# Designing an antibody Fv against a DUF3850 domain-containing protein

Target, the DUF3850 domain-containing protein: MSNTVHKKILPEYFDLVKKGIKKFELRKDEDDIQVNDFLVLDEWNGKEYTGRYVAEQVVYVLRNASQYGLMEGYCIIGFY

Starting Fv, with heavy (HC) and light (LC) chains each numbered sequentially: VH: QVQLVQSGAEVKKPGSSVKVSCKASGYTFNDYYIHWVRQAPGQGLEWMGWINFGRDKAQYNEKFKGRVTITADKSTSTAYMELSSLRSEDTAVYYCARNYLREVYWGQGTTVTVSS VL: DIQMTQSPSSLSASVGDRVTITCKASQNIYTLLAWYQQKPGKAPKSLISSANRLQSGVPSRFSGSGSGTDFTLTISSLQPEDFATYFCQQNYKRSYTFGQGTKVEIK

Modelled complex:
Amino acid sequence: MSNTVHKKILPEYFDLVKKGIKKFELRKDEDDIQVNDFLVLDEWNGKEYTGRYVAEQVVYVLRNASQYGLMEGYCIIGFY
Amino acid sequence: QVQLVQSGAEVKKPGSSVKVSCKASGYTFNDYYIHWVRQAPGQGLEWMGWINFGRDKAQYNEKFKGRVTITADKSTSTAYMELSSLRSEDTAVYYCARNYLREVYWGQGTTVTVSS
Amino acid sequence: DIQMTQSPSSLSASVGDRVTITCKASQNIYTLLAWYQQKPGKAPKSLISSANRLQSGVPSRFSGSGSGTDFTLTISSLQPEDFATYFCQQNYKRSYTFGQGTKVEIK
């Protein structure tokens, strides 16, 4: 059992995360990710992994927020 | 500032249990977790498990699964680690540690001596 | 389990020396590695998180580098207060593991 969750990320968003501008990910809540878990975002260009990644420690997870427009079954993952 | 204050030293007989407390102060108790690490005399650090208070979920090192129970009381901001069926090789200093906002804070340690 | 192997197990150095300690993981842990300092009779103190992020209040002579399986802690100019044992720890799997430690002795 790993406390590290891997997700693909397109190059545009990868660059924003790497620069520290984008500090969240909106994802389907299929991994039961927790505060203090790690999120590894592997850059995917649409055909293959580029080999670049960023690893972020999860500091917040917003769930069950349909009253604020978050689709059921999705979460927003906040990180550094 | 965040402080973790642990309960005092314990001397135990083989086969008994010990319960160590770790009280956090200096912050509002929310979706945080505490992990427990021990260190036998002259040895390195050994991770025992953690608890995530926001999910009421604990995970244990397989070495200790079945003998260790980690719990928390949100109302007192206190985590507990109980180790049962004690053996002489469980003699160690037991630490709690907390990750919060990219910082790691350690308790002062609790010496547990298991002797017949 | 992910095994963490430190080198060397001990070293002696003079004040002002550059000290390098290495840590090797048995599998790719990305950058999910922390470094700790422990002085005799004291709790560990966090130095570095995420391979290279210096913790608050830690002197700038400490730095970390590496990714994948090979990681390094560097003390650029050793000070008398740096006598301690240093541990690495992987955070990639929840079953955390520590390196065996490196004892740094000041000549």
């Amino acid at each position: 059992m790993s406390n590290t969750v891997h997700k693909k990320i397109l190059p545009e968003y990868f660059d924003l995360v790497k620069k520290g501008i984008k500090k969240f990910e909106l994802r389907k809540d299929e991994d039961d990710i927790q505060v203090n878990d790690f999120l590894v975002l592997d850059e995917w260009n649409g055909k293959e992994y580029t080999g670049r990644y960023v690893a972020e420690q999860v500091v917040y997870v917003l769930r069950n927020a349909s009253q604020y427009g978050l689709m059921e079954g999705y979460c927003i993952i906040g990180f550094y | 500032q965040v402080q973790l204050v642990q309960s005092g030293a314990e001397v135990k007989k083989p086969g008994s249990s010990v319960k160590v407390s770790c009280k956090a102060s200096g912050y509002t108790f929310n979706d945080y977790y505490i992990h427990w690490v021990r260190q036998a005399p002259g040895q390195g650090l050994e991770w025992m498990g953690w608890i995530n208070f926001g999910r009421d979920k604990a995970q244990y090192n397989e070495k200790f699964k079945g003998r260790v129970t980690i719990t928390a009381d949100k109302s007192t901001s206190t985590a507990y680690m109980e180790l049962s069926s004690l053996r002489s090789e469980d003699t160690a200093v037991y630490y709690c540690a907390r990750n919060y906002l990219r910082e790691v804070y350690w308790g002062q340690g609790t010496t547990v001596t298991v002797s017949s | 389990d992910i095994q963490m192997t430190q080198s060397p197990s001990s070293l002696s150095a003079s004040v002002g020396d550059r000290v390098t300690i290495t840590c090797k993981a048995s599998q790719n842990i990305y950058t999910l590695l922390a470094w700790y300092q422990q002085k005799p009779g004291k709790a560990p103190k966090s130095l570095i998180s995420s391979a290279n992020r210096l913790q608050s209040g830690v002197p700038s002579r400490f730095s970390g580098s590496g990714s994948g399986t090979d990681f390094t802690l560097t003390i650029s100019s050793l000070q008398p207060e740096d006598f301690a044992t240093y541990f690495c720890q992987q955070n990639y799997k929840r079953s955390y593991t520590f390196g065996q430690g490196t004892k740094v002795e000041i000549k």

All structures and binding outcomes here are computed predictions, not measurements.

## Design 1

Q: What does LC N91Q do to the starting design?

A: It is predicted to be tolerated, with little change either way. In CDR-L3, glutamine packs against target F38 as asparagine does, but loses a backbone hydrogen bond to target N3, which appears dispensable. The starting design remains the current lead.

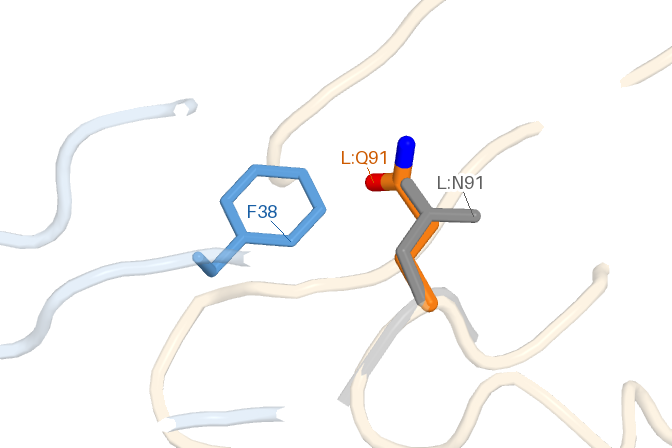
LC N91Q beside target F38, with the old side chain gray, the new one orange and the target blue. Only one of the repeated predictions is pictured each time, with dashes for its possible hydrogen bonds; the description keeps to bonds found in a majority of the models.

## Design 2

Q: How does HC L101G/R102F with LC K93T/R94G fare?

A: The set is computed to be unfavorable and is dropped. The pose shifts, and in CDR-H3, HC F102 lies against target Q57 and V59, whereas arginine meets Y80. LC G94 gives up a salt bridge to target D37 and contacts with S2 and N3, losses that may outweigh the new packing.

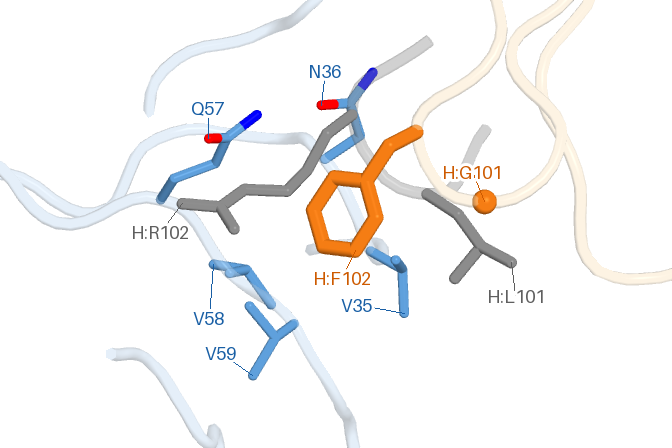
HC R102F/L101G near target N36, Q57 and V59, with the old binder laid onto the new pose.

## Design 3

Q: What follows from HC Y33L/N99I with LC Y30H/Y92F?

A: The combination is predicted to be severely damaging, and no reliable pose emerges. In the current lead, LC Y30 in CDR-L1 covers target H6, V40 and Y53, LC Y92 hydrogen-bonds to H6, and HC Y33 rests on target N36. Replacing all three tyrosines may remove too much support.

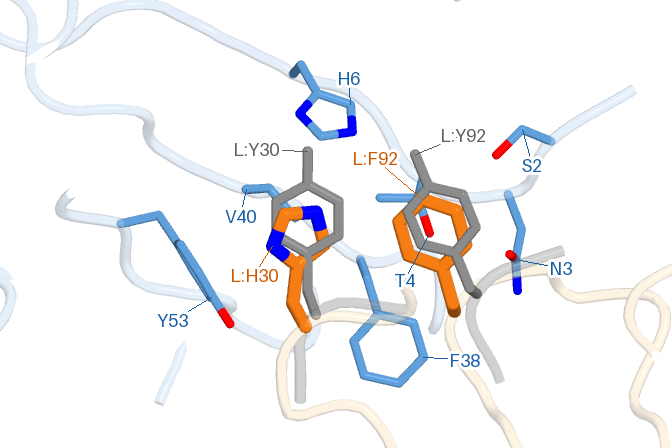
LC Y30H/Y92F laid onto the earlier pose, near target T4, H6, V40 and Y53.

## Design 4

Q: What is the effect of HC N99Q alone?

A: This substitution is predicted to be tolerated, leaving the current lead in place. Asparagine in this CDR-H3 position grazes target N36 and Q57, and glutamine grazes N36 and F38. HC L101 gains a backbone hydrogen bond to target N36, without evident benefit.

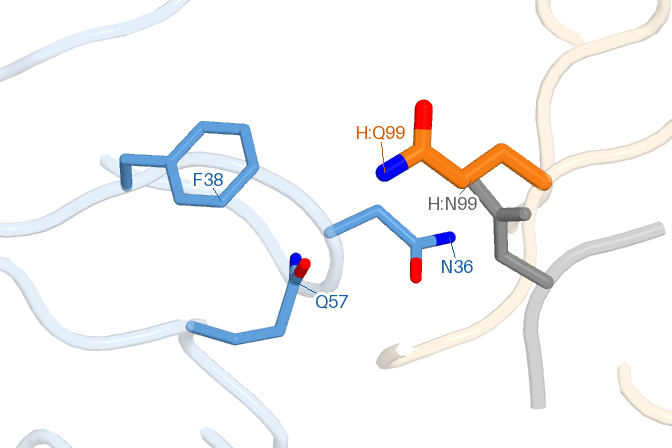
HC N99Q near target N36, F38 and Q57.

## Design 5

Q: What happens with LC Y30W/L32I/Y92L/R94L?

A: These substitutions are computed to be strongly unfavorable, and the binding mode becomes uncertain. Leucines cannot reproduce the side-chain hydrogen bond from LC Y92 to target H6 or the salt bridge from LC R94 to target D37. Those losses are plausible causes, but none is isolated.

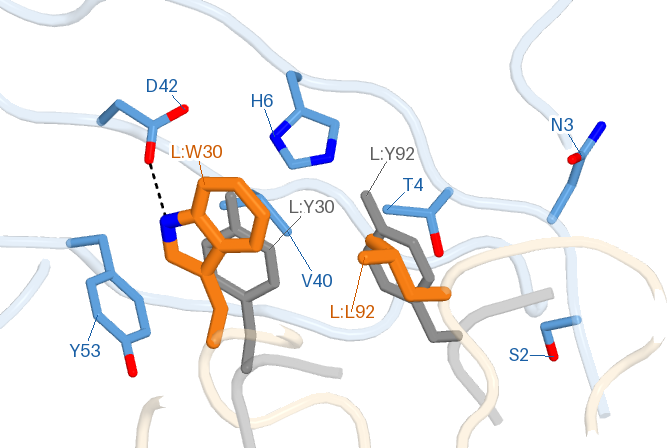
LC Y30W/Y92L near target T4, H6, V40 and Y53.

## Design 6

Q: How does HC Y33N/N99Q/L101F/E103Y compare?

A: It is predicted to be advantageous and becomes the current lead. The pose shifts. Where HC L101 only brushes target Y80, F101 packs against Q57, V59 and Y80 and makes backbone hydrogen bonds to N36 and Q57. A broad ring plausibly suits this partly hydrophobic patch.

HC N33 in CDR-H1 hydrogen-bonds to target S2, HC Q99 and H35 meet target M1, and HC Y103 makes no lasting contact. HC R55 takes over target D37 from LC R94. The credit belongs to the four substitutions together.

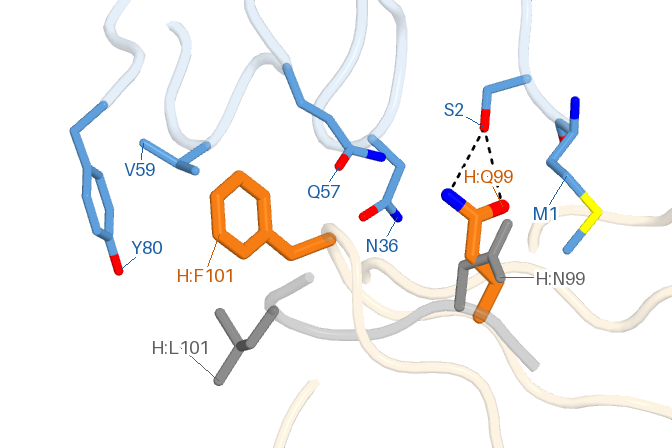
HC L101F/N99Q near target M1, Q57, V59 and Y80, with the old binder laid onto the new pose.

## Design 7

Q: What does HC R55Q do in CDR-H2?

A: The change is predicted to be damaging and is not kept. Glutamine still packs against target Q34 but, being neutral, cannot form the salt bridge to D37. The pose moves and HC H35 loses target M1. A positive charge seems useful beside this acidic part of the target.

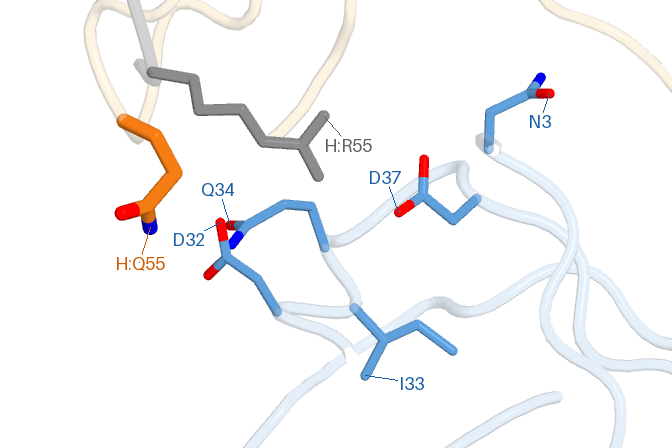
HC R55Q near target D32, Q34 and D37.

## Design 8

Q: Where does HC Q99L with LC T31N/R53K/Y92K lead?

A: The result is computed to be highly unfavorable, with no dependable pose. In the current lead, LC R53 pairs with target E56, and LC Y92 lies against target T4 and H6. Lysine keeps the charge of the first but lacks the ring of the second, making LC Y92K one suspect among four.

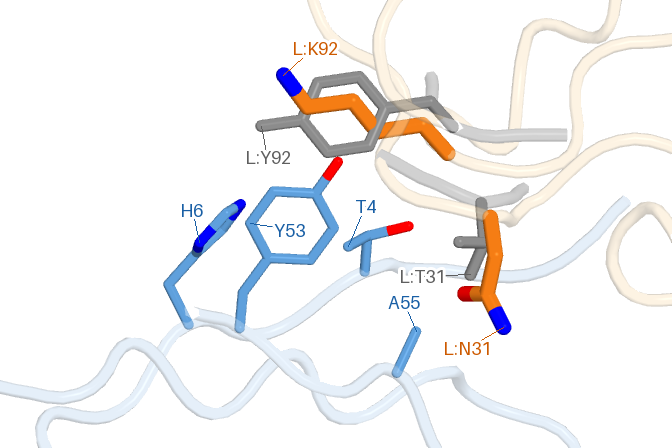
LC Y92K/T31N laid onto the earlier pose, near target T4, H6, Y53 and A55.

## Design 9

Q: How does the Fv respond to HC R102L?

A: Leucine is computed to be unfavorable, so arginine stays. The backbone hydrogen bond to target Q57 disappears, leaving only glancing contact with Q57 and Y80. HC H35 also loses target M1, and HC R55 loses target D37. Arginine may help position the loop, though the contacts do not show how.

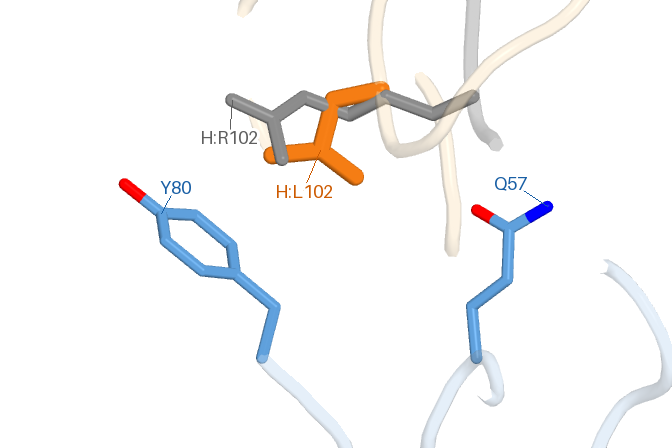
HC R102L near target Q57 and Y80.

## Design 10

Q: What comes of HC F101W with LC Y30L/N91Y/Y92F?

A: The group is predicted to be severely damaging, and the Fv cannot be placed with confidence. Larger rings replace HC F101 by target V59 and LC N91 by target F38, while LC Y30 loses its ring and LC Y92 its hydroxyl. Crowding or lost contacts could each be responsible.

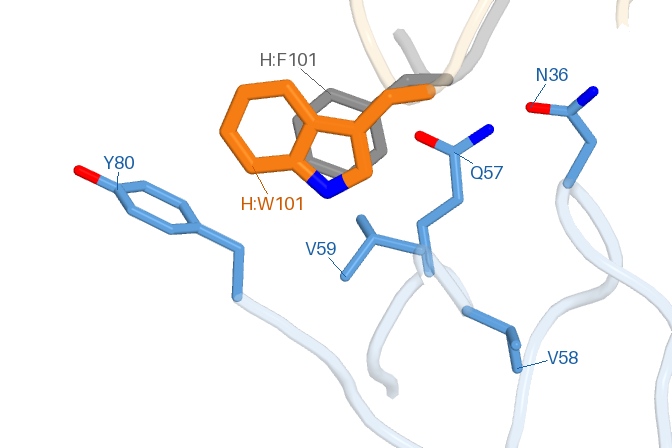
HC F101W near target Q57, V59 and Y80.

## Design 11

Q: What about HC N33D/R102K with LC N91V/Y92F?

A: This set is computed to be strongly unfavorable. HC D33 bonds to target N36 instead of S2, and HC K102 rests on target Y80 without the backbone bond to Q57. LC V91 keeps target F38 but loses M1. LC F92 holds target T4 but loses both packing and hydrogen bonding with H6, suggesting, without isolating, a role for the hydroxyl.

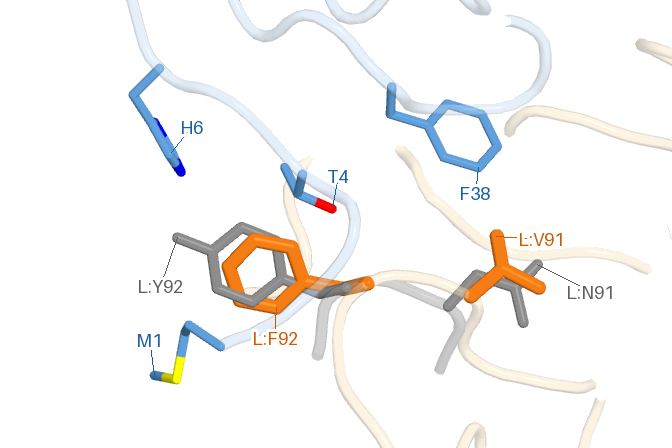
LC Y92F/N91V near target M1, T4, H6 and F38.

## Design 12

Q: What happens when HC N33Y restores the starting residue?

A: The reversal is predicted to be damaging. Tyrosine packs against target N36 and hydrogen-bonds to D37, but the bond to S2 goes, along with the HC H35 contacts to target M1 and the HC R55 salt bridge. The smaller asparagine appears to suit this pose better.

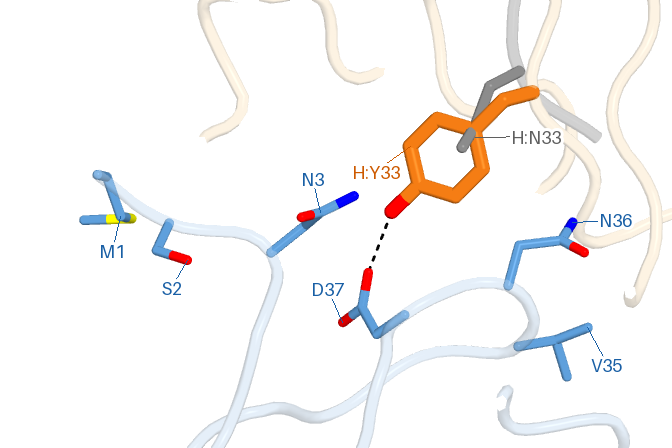
HC N33Y near target S2, N36 and D37.

## Design 13

Q: What does LC L32I do on its own?

A: Isoleucine is predicted to be advantageous, and this design becomes the current lead. The CDR-L1 residue keeps target F38 and adds A55, while HC F101 gains target V58. Branching closer to the backbone probably fits this hydrophobic strand surface more snugly.

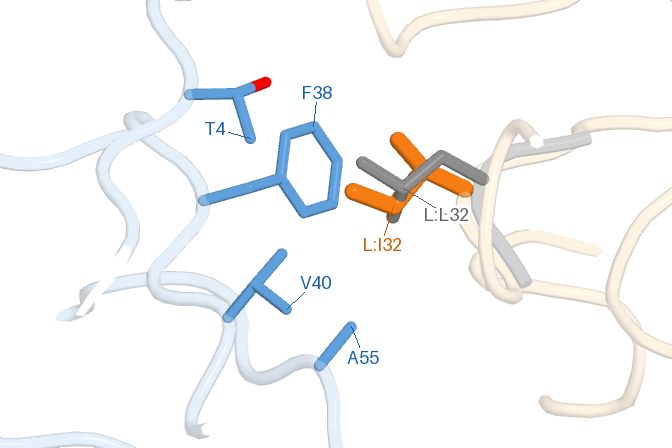
LC L32I near target F38 and A55.

## Design 14

Q: How does HC G54Y in CDR-H2 fare?

A: It is computed to be unfavorable, so glycine remains. Neither residue makes steady target contact. HC F101 loses target V58, while HC Q99 gains a backbone bond to target N36. The contacts offer no clear explanation, though the loop may need glycine's flexibility.

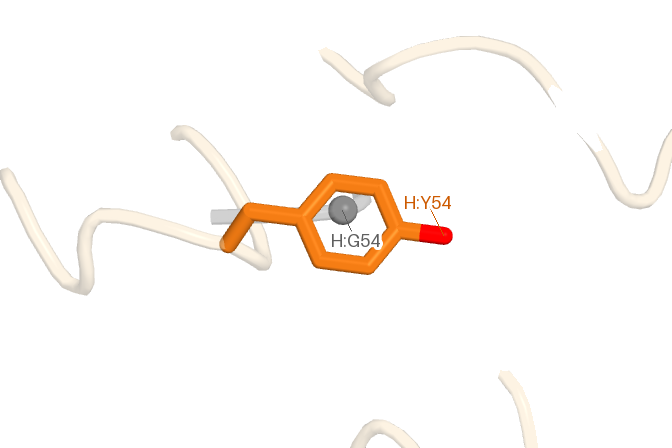
HC G54Y, with no target residue close enough to be drawn.

## Design 15

Q: What results from HC Y100Q/Y103N with LC N91I/Y96S?

A: Together they are predicted to be damaging. HC Q100 loses the packing against target V35, LC I91 keeps target F38 but not M1, and LC S96 no longer reaches target M1 or S2. HC F101 also loses packing with target Q57, V58 and Y80, so the removed rings may help support the interface.

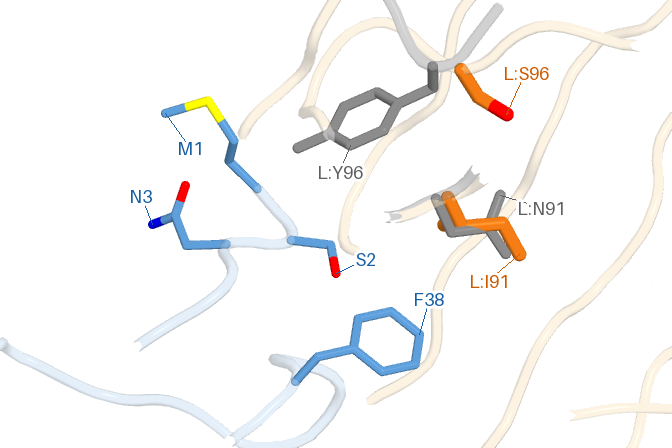
LC N91I/Y96S near target M1, S2 and F38.

## Design 16

Q: What is the effect of HC D31N/W50F/Y100F with LC N91Q?

A: The combination is computed to be favorable and becomes the current lead. HC F100 retains the packing against target V35, and LC Q91 keeps target F38. Yet HC N31 loses a backbone bond to target N36, and HC F50 and LC Q91 give up target M1. The contacts do not explain the gain.

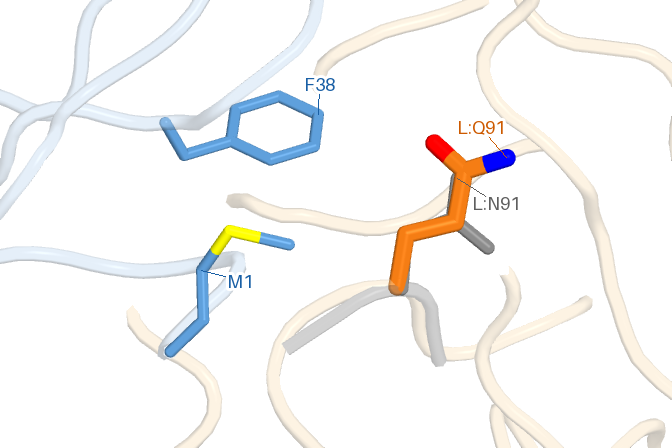
LC N91Q near target M1 and F38.

## Design 17

Q: How does HC Y32N/F50Y/F101Y with LC Y30F compare?

A: This design is predicted to be damaging and is set aside. LC F30 preserves the contacts with target H6, V40 and Y53. HC Y101 keeps its backbone bonds and target V59 but loses packing with Q57, V58 and Y80, while HC F100 loses target V35. The added hydroxyl may fit poorly, although it is not tested alone.

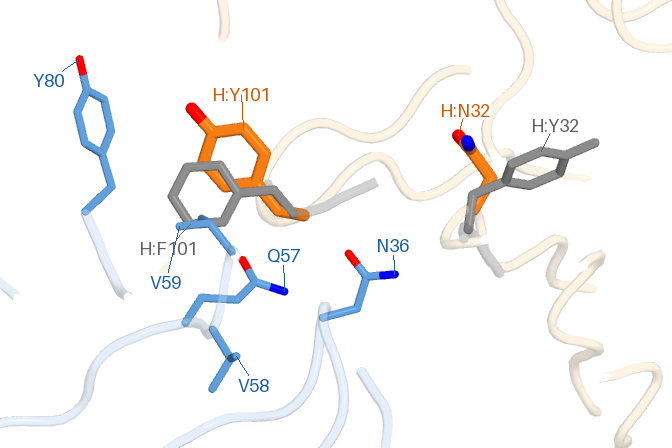
HC F101Y/Y32N near target N36, Q57, V58, V59 and Y80.

## What the predictions favor

Design 16 is the best overall, with a confidently modelled interface, and is predicted to be strongly advantageous over the start. It carries HC D31N/Y33N/W50F/N99Q/Y100F/L101F/E103Y and LC L32I/N91Q.

Final sequence: VH: QVQLVQSGAEVKKPGSSVKVSCKASGYTFNNYNIHWVRQAPGQGLEWMGFINFGRDKAQYNEKFKGRVTITADKSTSTAYMELSSLRSEDTAVYYCARQFFRYVYWGQGTTVTVSS VL: DIQMTQSPSSLSASVGDRVTITCKASQNIYTILAWYQQKPGKAPKSLISSANRLQSGVPSRFSGSGSGTDFTLTISSLQPEDFATYFCQQQYKRSYTFGQGTKVEIK

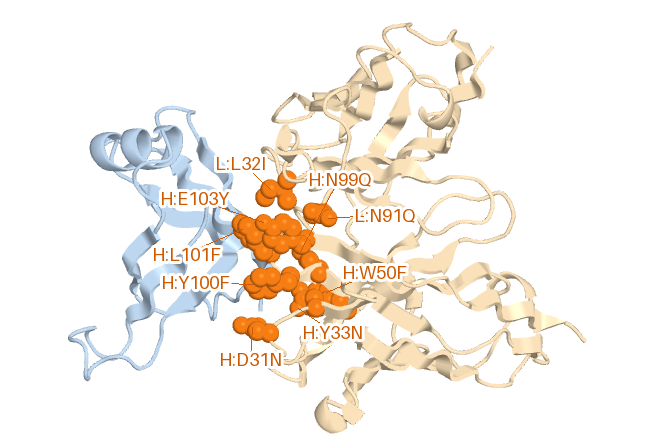
The final complex, with the target pale blue, the binder pale orange and side chains that differ from the start as orange spheres.

On the light chain, the predictions favor close packing across the target's strands: a ring at LC 30 over target H6, V40 and Y53, isoleucine at LC 32 against F38 and A55, and glutamine at LC 91 against F38. LC Y92 supplies both a ring and a hydroxyl at target T4 and H6. Every design replacing it is computed to be strongly unfavorable, though always alongside other substitutions.

On the heavy chain, they favor phenylalanine at HC 101 against target Q57, V58, V59 and Y80, and a ring at HC 100 against V35. Arginine is preferred at HC 102, beside target Y80, and at HC 55, which pairs with target D32 in the final model. In this pose, the predictions argue against neutralizing either arginine, placing tyrosine at HC 33 or 54, or replacing several contacting aromatic residues at once.